# Substitutions in a minibinder against an Aarsd1-like editing protein

The target is the alanyl-tRNA editing protein Aarsd1-like from Perciformes, possibly a single domain of it.

Target sequence: MAVVITQNFKNDPQRGNFFSLHKKEGDNEFMNIIANELTTEGTLVFLTVGEEKGPGLFLLAGPSERVAEMGPRVLEMLQGKGAGKNGRFQGKANSLARRGEVEALLEQQCKREE

Starting minibinder, 94 residues: GYNVALNYKIKGDVSTARAILEEIKSIILDKGLASDVEIDIEIQPVSGYPSGMAFAVVESEKDAEKVVDKYNELIAEVRKDVPILEHEGMYSPN

Folding the sequences together gives this model.
């Protein structure tokens, strides 16, 4: 599953430098596999697992400076707990209800880099 | 302040994973390492192996280092009897 997802993104010639994915079922191993594959080329990756408007897990990974800048904001928006280092910020969301808003913010941040 | 995240994955049963989480919680609470600590423990055996996560908020970087150091000591002891597939302790400013 994770290999297919990552290959589809990497093979898309119109892909940007931001990738996000939400799954109702999954774990941190699934998220880590995707993140490890995609961040090697500088992609910012935001992954979530859980019920759409309930508690869940999240992972923000990518360029170290971007992750350090955005991690605390993501944590605040998801009313969560977590920490980061070395281009990875992981945690638990109290609610994934604002996941879409987080995606929009992160995608806009990536476009500013251009 | 500082956010702290501690996680691990073991090759073992859920009760062992829970015991590790309870010991982590005991270390943080009994040593008074935080003034605004909120402990949230979750176990998710999705891949067929249990994993645990613990989170804390501590006042200083020195306290965050102490939490991670004590966590690493616990993992070293657990690893003698239980396969630890993955583990990580980290902290960052909040």
């Amino acid at each position: 599953m994770a290999v297919v997802i990552t290959q589809n993104f990497k093979n898309d010639p119109q892909r940007g430098n931001f990738f996000s994915l939400h799954k109702k079922e999954g774990d941190n191993e699934f998220m880590n596999i995707i993140a490890n594959e995609l961040t090697t080329e500088g992609t910012l990756v935001f992954l979530t697992v859980g019920e759409e408007k309930g508690p869940g897990l999240f992972l923000l990974a990518g360029p170290s400076e971007r992750v350090a800048e955005m991690g605390p904001r993501v944590l605040e928006m998801l009313q969560g707990k977590g920490a980061g280092k070395n281009g990875r910020f992981q945690g638990k969301a109290n609610s994934l209800a604002r996941r879409g808003e987080v995606e929009a913010l992160l995608e806009q941040q990536c476009k500013r880099e251009e | 302040g500082y956010n702290v995240a501690l996680n691990y994955k073991i090759k073992g049963d859920v009760s062992t994973a829970r015991a590790i989480l309870e010991e982590i919680k005991s270390i943080i609470l009994d040593k008074g390492l935080a003034s605004d600590v909120e402990i949230d423990i979750e176990i998710q055996p999705v891949s067929g192996y249990p994993s645990g996560m613990a989170f804390a908020v501590v006042e200083s970087e020195k306290d965050a280092e102490k939490v991670v150091d004590k966590y690493n000591e616990l993992i070293a002891e657990v690893r003698k009897d239980v396969p630890i597939l993955e583990h990580e302790g980290m902290y960052s400013p909040n």

The site centers on target strands carrying Leu57, Lys81 to Lys85 and Phe89 to Lys92. It also takes in the Glu25 to Asp27 loop and helical residues including Asn28, Glu29, Asn32 and Leu75. The binder approaches mainly through its four strands.

All structures and binding outcomes here are computed, and none has been measured. Each mutant is made from the running best and compared with it.

## Met53Ile and Phe55Glu

This mutant is expected to be a much weaker binder. In the starting design, Met53 only grazes target Leu57, while Phe55, on the same third strand, lies against target Lys81, Gly82, Gly91 and Lys92. Glycines leave backbone exposed for a ring to cover, so replacing that ring with a charge is the likelier problem. The mutant has no reliable pose to confirm this.

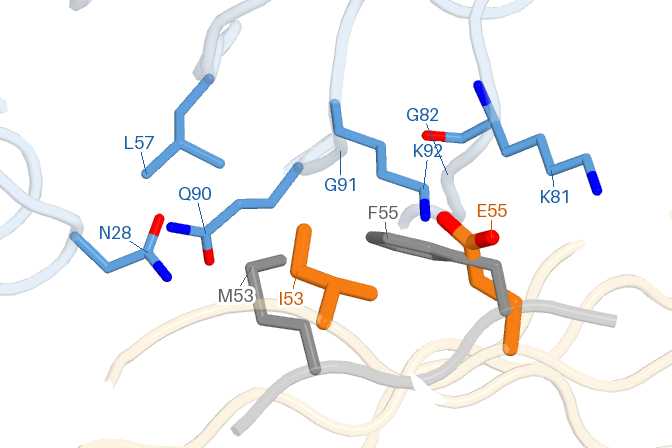
Phe55Glu and Met53Ile near target Leu57, Lys81, Gly82, Gly91 and Lys92, with old side chains gray, new ones orange and target residues blue. The close-ups each come from a single predicted structure, whose polar contacts are dashed; the description keeps to bonds found in a majority of the models.

## Asp40Glu, Glu88Gln and Tyr91Leu

Together these are predicted to weaken binding. Glu40 keeps the salt bridge to target Lys92 but loses the packing that Asp40 had. On the fourth strand, Gln88 gives up both packing on target Lys85 and a salt bridge to target Arg88. Position 91 hardly touches the target either way. New polar contacts elsewhere apparently fail to compensate.

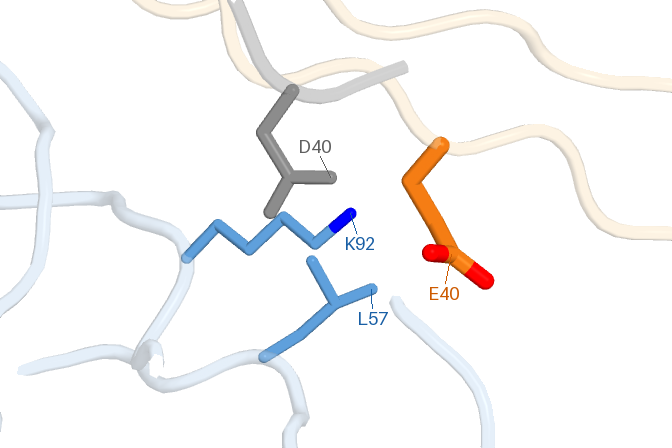
Asp40Glu with target Leu57 and Lys92, the old binder overlaid on the new pose.

## Glu38Asp and Lys62Glu

The pair is computed to be favorable and becomes the running best. On the second strand, Asp38 retains the packing and salt bridge with target Lys81 and adds a bridge to target Lys92. Position 62, in a helix, has no lasting target contact before or after. The added bridge may help, as may a more negative binder facing these lysines.

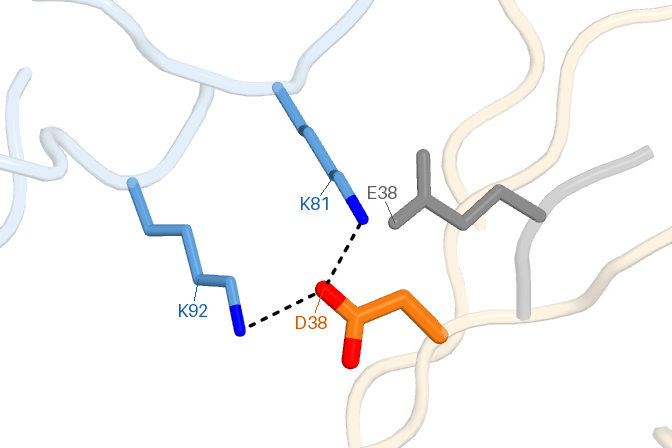
Glu38Asp with target Lys81 and Lys92, the old binder overlaid on the new pose.

## Asp38Glu, Phe55Glu and Glu88Gln

These substitutions are predicted to diminish binding sharply, and no dependable pose emerges. They alter the acid bridging target Lys81 and Lys92, remove the ring over target Gly82, and neutralize the partner of target Arg88. Glu38 was compatible with the starting pose, so suspicion falls more on the other changes, especially the recurring Phe55Glu.

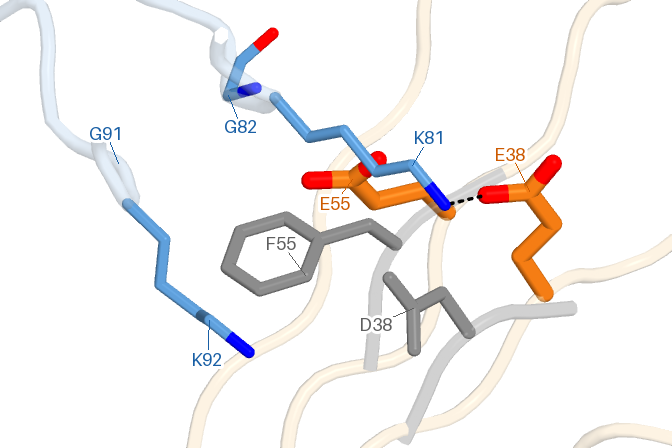
Phe55Glu and Asp38Glu near target Lys81, Gly82, Gly91 and Lys92.

## Val4Arg, Asp38Pro and Tyr91His

A large loss of binding is predicted, with the pose left uncertain. Val4 only brushes target Ala83, and Tyr91 brushes target Ala83 and Gly84, whereas Asp38 holds salt bridges. Proline removes that charge and a backbone NH within a strand, so the damage could involve the binder's fold as well as its interface.

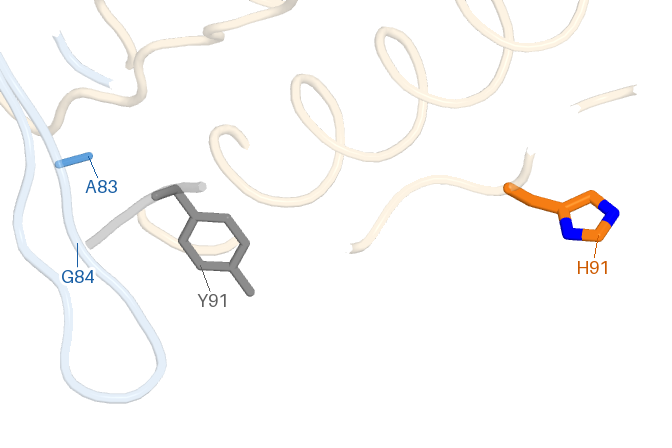
Tyr91His beside target Ala83 and Gly84, the mutant overlaid on the earlier design's pose.

## Ser51Leu and Glu88Ile

This combination is predicted to strengthen binding and is carried forward. Ser51, on the third strand, had no stable contact, but the larger Leu51 reaches target Asn28. Binder Glu42 also settles against target Leu57. Ile88 loses the bridge to target Arg88 and only skims target Lys85 and Gln90, so the new packing plausibly outweighs a loss there.

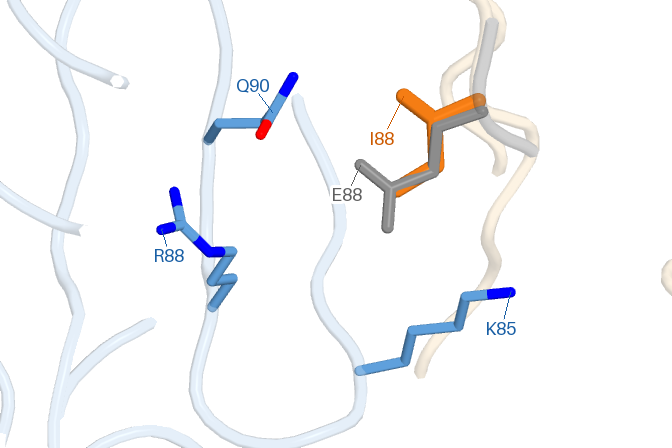
Glu88Ile with target Lys85, Arg88 and Gln90.

## Ala5Leu, Asn7Gln and Ile88Glu

The resulting mutant is expected to be a stronger binder and takes over as the running best. On the first strand, Leu5 rests on target Gln90, whereas Ala5 lay on target Gly82 and Ala83. Gln7 makes only glancing contact. The restored Glu88 packs against target Lys85 and now forms a salt bridge with it.

Elsewhere, binder Asn3 gains a hydrogen bond to the target Gly82 backbone, and Pro45 meets target Glu25 and Gly26, although Phe55 leaves target Lys92. The credit cannot be divided among the substitutions.

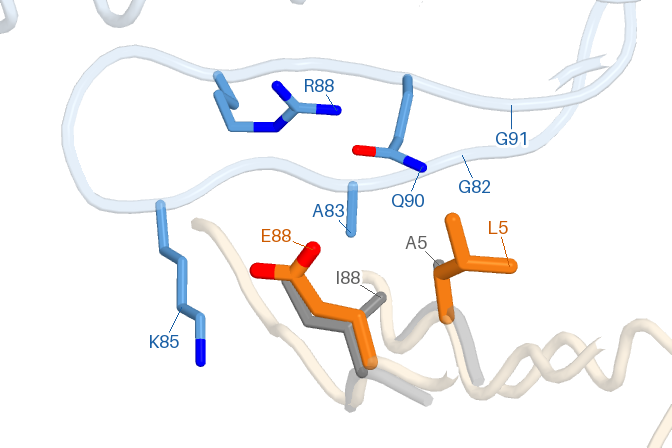
Ala5Leu and Ile88Glu with target Gly82, Ala83, Lys85, Arg88 and Gln90.

## Glu42Leu and Gln44Phe

This pair is computed to be unfavorable. On the second strand, Leu42 packs on target Leu57 just as Glu42 did. Phe44 spreads over target Gly26, Asp27 and Leu57 but cannot make Gln44's hydrogen bond to the target Asn28 backbone. Binder Asn3 loses its hydrogen bond too. Hydrophobic bulk seems a poor trade for these polar contacts.

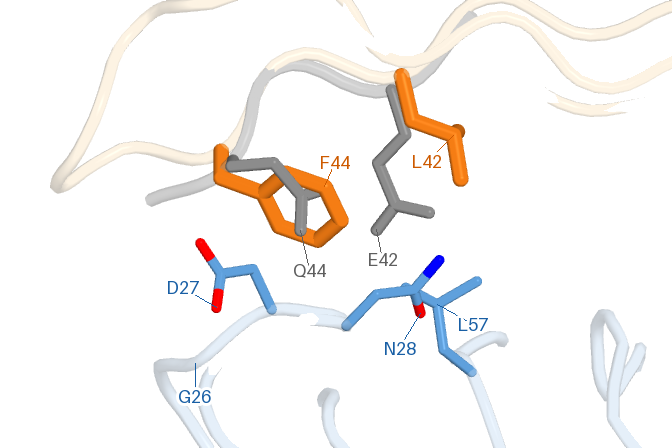
Gln44Phe and Glu42Leu with target Gly26, Asp27, Asn28 and Leu57.

## Asn3Ala and Glu86Pro

Predicted binding is greatly diminished. Ala3 cannot make the side-chain hydrogen bond to the target Gly82 backbone, and Pro86 loses Glu86's hydrogen bond to target Asn32. The backbone bond from binder Gly89 to target Lys85 also disappears, suggesting that proline disturbs how the fourth strand meets the target.

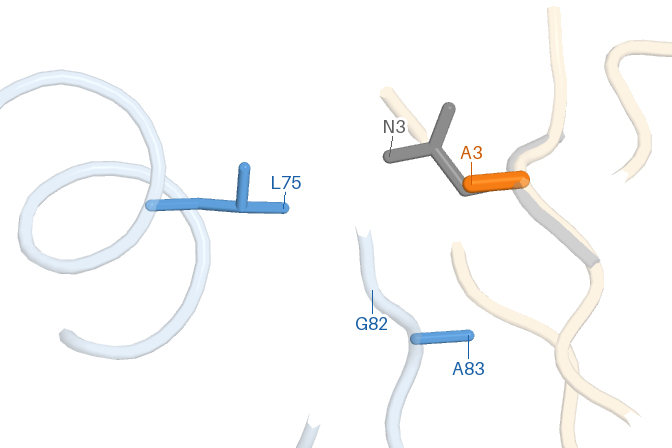
Asn3Ala with target Leu75, Gly82 and Ala83.

## Asp40Tyr and Glu88Gln

A weaker binder is expected from these changes. Tyr40 packs on target Leu57 and Lys92 but forfeits the salt bridge, while Gln88 loses both its packing and its bridge with target Lys85. Binder Asp38 picks up target Lys92, yet removing acids opposite the lysines probably costs more than the ring returns.

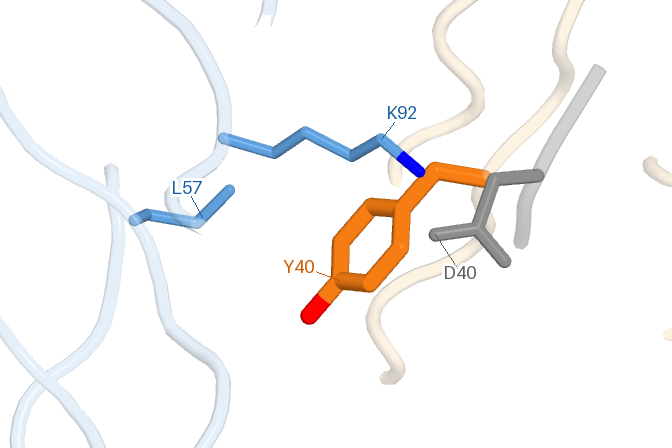
Asp40Tyr with target Leu57 and Lys92.

## Ser47Asp and Ser92Asp

These are predicted to weaken binding severely. Ser47, in a loop, hydrogen-bonds to target Asp27 through both backbone and side chain. Asp47 loses that contact, plausibly through charge repulsion, and neighboring Val46 loses its backbone bond as well. On the fourth strand, Asp92 touches target Lys85 but gives up Ser92's packing and hydrogen bond to the target Gly84 backbone.

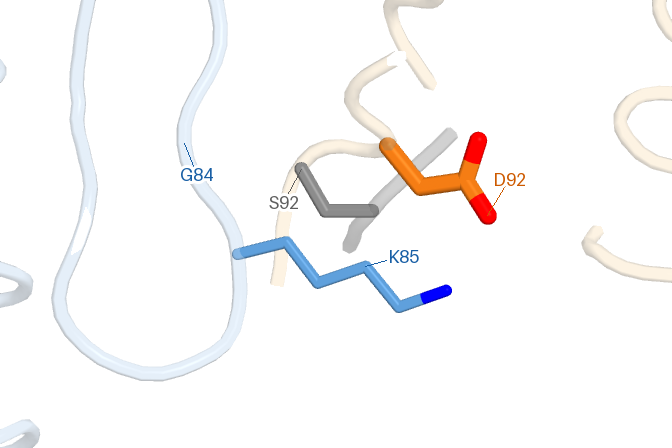
Ser92Asp with target Gly84 and Lys85, the old binder overlaid on the new pose.

## Asp38Glu and Met90Lys

Predicted binding is essentially unchanged, and the running best stays. Glu38 engages target Lys81 as Asp38 did. Lys90 preserves methionine's packing on target Ala83, Gly84, Lys85 and Gln90, presumably through its long aliphatic stem, and hydrogen-bonds to target Gln90 and the Arg88 backbone. Those gains may be offset by losing the Glu88 salt bridge and Gly89 backbone bond to target Lys85.

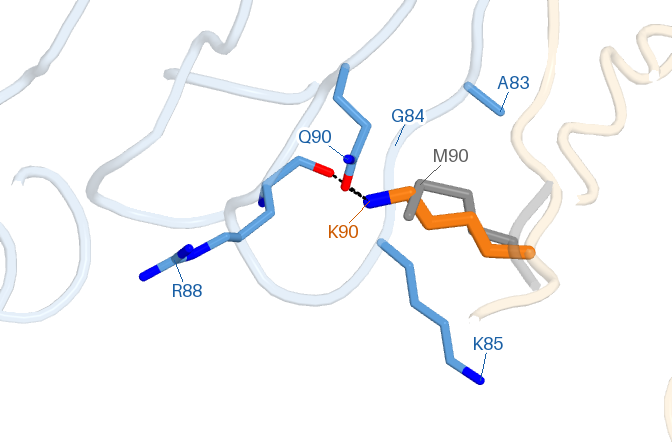
Met90Lys with target Ala83, Gly84, Lys85, Arg88 and Gln90.

## Asp38His and Asp40Glu

The pair is computed to be about neutral and is not kept. His38 still packs on target Lys81 without a salt bridge. Glu40 keeps the bridge to target Lys92, and binder Phe55 takes up the packing there. A charge at position 38 thus looks dispensable, at least with an acid at 40.

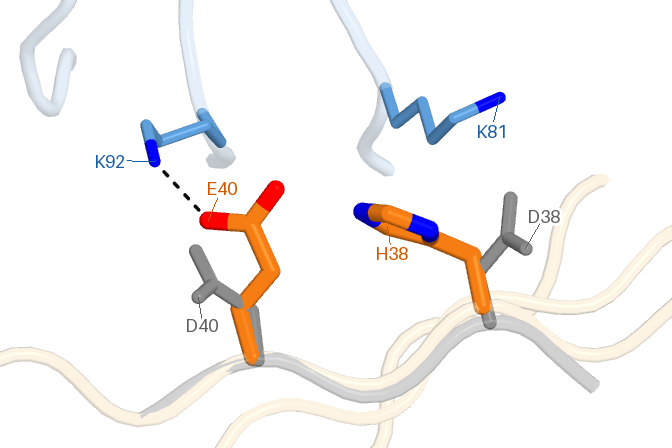
Asp40Glu and Asp38His with target Lys81 and Lys92.

## Asn3Lys and Glu42Asp

This mutant is expected to be a weaker binder. Lys3 reaches target Leu75 but abandons the hydrogen bond to the target Gly82 backbone. The shorter Asp42 scarcely reaches target Leu57. Backbone bonds from binder Val46 and Ser47 to target Asp27 vanish too, so the cost may extend beyond the substituted positions.

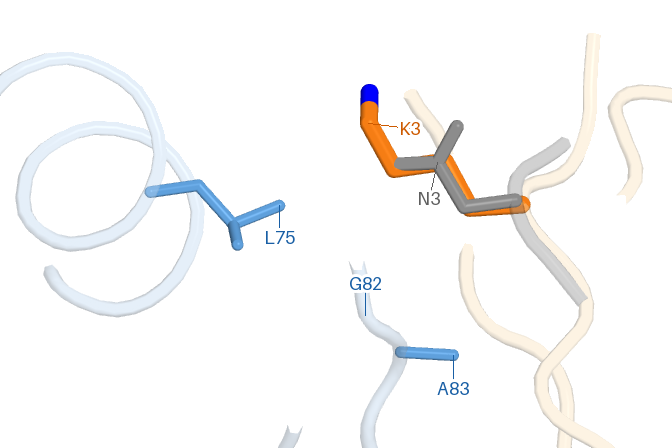
Asn3Lys with target Leu75, Gly82 and Ala83.

## Phe55Asp and Glu88His

These substitutions are computed to be strongly unfavorable. Asp55 still touches target Lys81 and gains a salt bridge to target Lys92, but no longer covers target Gly82. His88 loses the grip on target Lys85, as does the binder's Gly89 backbone. The new charge pair apparently cannot make up for these losses.

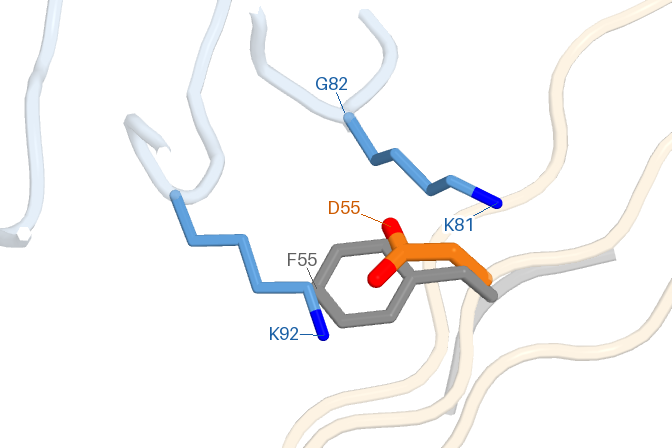
Phe55Asp with target Lys81, Gly82 and Lys92.

## Gln7Ile, Met53Ser and Glu86Val

The combination is predicted to diminish binding greatly. Position 7 remains marginal to the interface. Met53 packs on target Leu57 in the running best, and serine is too short to follow; binder Glu42 loses its contact there too. Val86 cannot hydrogen-bond to target Asn32. Either uncovering the leucine or losing that bond could contribute.

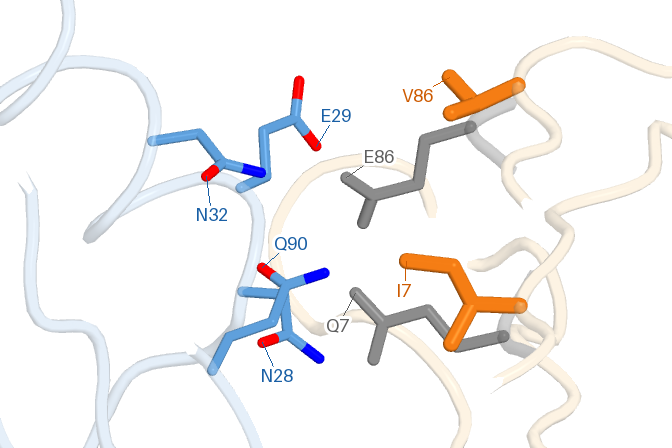
Glu86Val and Gln7Ile with target Asn28, Glu29, Asn32 and Gln90.

## Ile24Glu, Asp38Glu and Gln44Glu

Binding is predicted to weaken. Helical position 24 stays off the interface, and Glu38 keeps its contacts with target Lys81. Glu44 retains the hydrogen bond to the target Asn28 backbone but puts a negative charge close to target Asp27, and binder Pro45 loses its packing on that loop. Repulsion is a reasonable explanation, though Glu24 might also unsettle the fold.

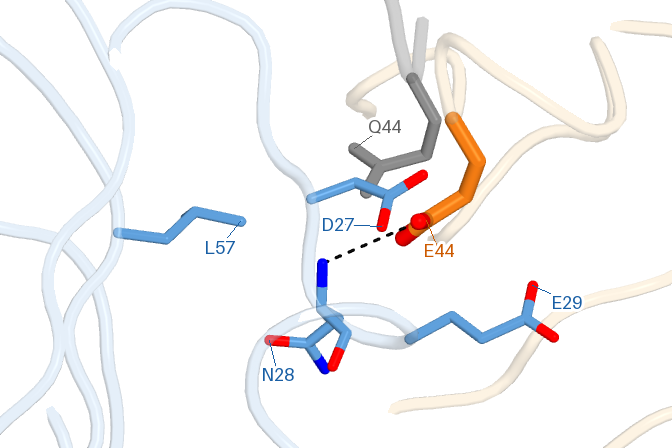
Gln44Glu with target Asp27, Asn28, Glu29 and Leu57.

## Leu5Thr and Phe55Gln

A much weaker binder is expected, and the mutant has no trustworthy pose. Polar side chains replace both the leucine on target Gln90 and the ring on target Lys81 and Gly82. Since glutamine is uncharged, the trouble at position 55 may be loss of the ring itself, although Leu5Thr could share the blame.

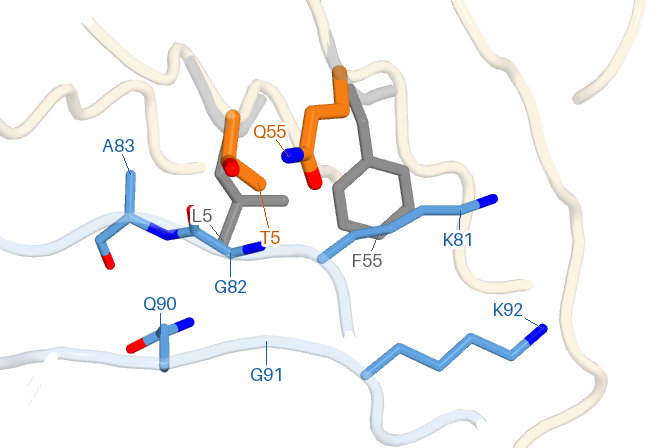
Phe55Gln and Leu5Thr near target Lys81, Gly82, Gln90 and Lys92.

## The overall best design

The best design is the one produced by Ala5Leu, Asn7Gln and Ile88Glu. It differs from the start by Ala5Leu, Asn7Gln, Glu38Asp, Ser51Leu and Lys62Glu, with position 88 back at glutamate. It is expected to be a much stronger binder than the start, and its interface is modelled with confidence.

Final sequence: GYNVLLQYKIKGDVSTARAILEEIKSIILDKGLASDVDIDIEIQPVSGYPLGMAFAVVESEEDAEKVVDKYNELIAEVRKDVPILEHEGMYSPN

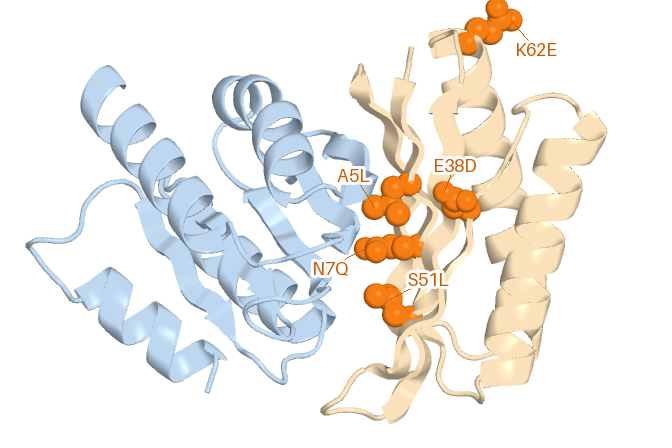
The final complex, with the target pale blue, the binder pale orange and side chains that differ from the start as orange spheres.

## What this target wants from a binder

The predictions favor hydrophobic cover on the target strands: Phe55 over target Lys81 and Gly82, Met53 on target Leu57, and Leu5 on target Gln90, with Leu51 reaching the helix at target Asn28. Position 90 suits a long side chain, either methionine or lysine. Every mutant lacking Phe55 is computed to be far weaker, though substitutions always come in groups here, so single-position lessons remain inferences.

Acids are favored opposite the target lysines, with Asp or Glu at 40 for Lys92 and Glu88 for Lys85, although Ile88 appears in one improved mutant. Position 38 is more forgiving and accepts Asp, Glu or His.

The preferred designs also keep well-placed hydrogen bonds: binder Asn3, Gln44 and Ser92 to the target backbone, Gly89 to target Lys85, Glu86 to target Asn32, and Val46 and Ser47 to target Asp27. The predictions argue against acids at 44 or 47 beside target Asp27, prolines in the contacting strands, and aromatic bulk that displaces a hydrogen bond or salt bridge.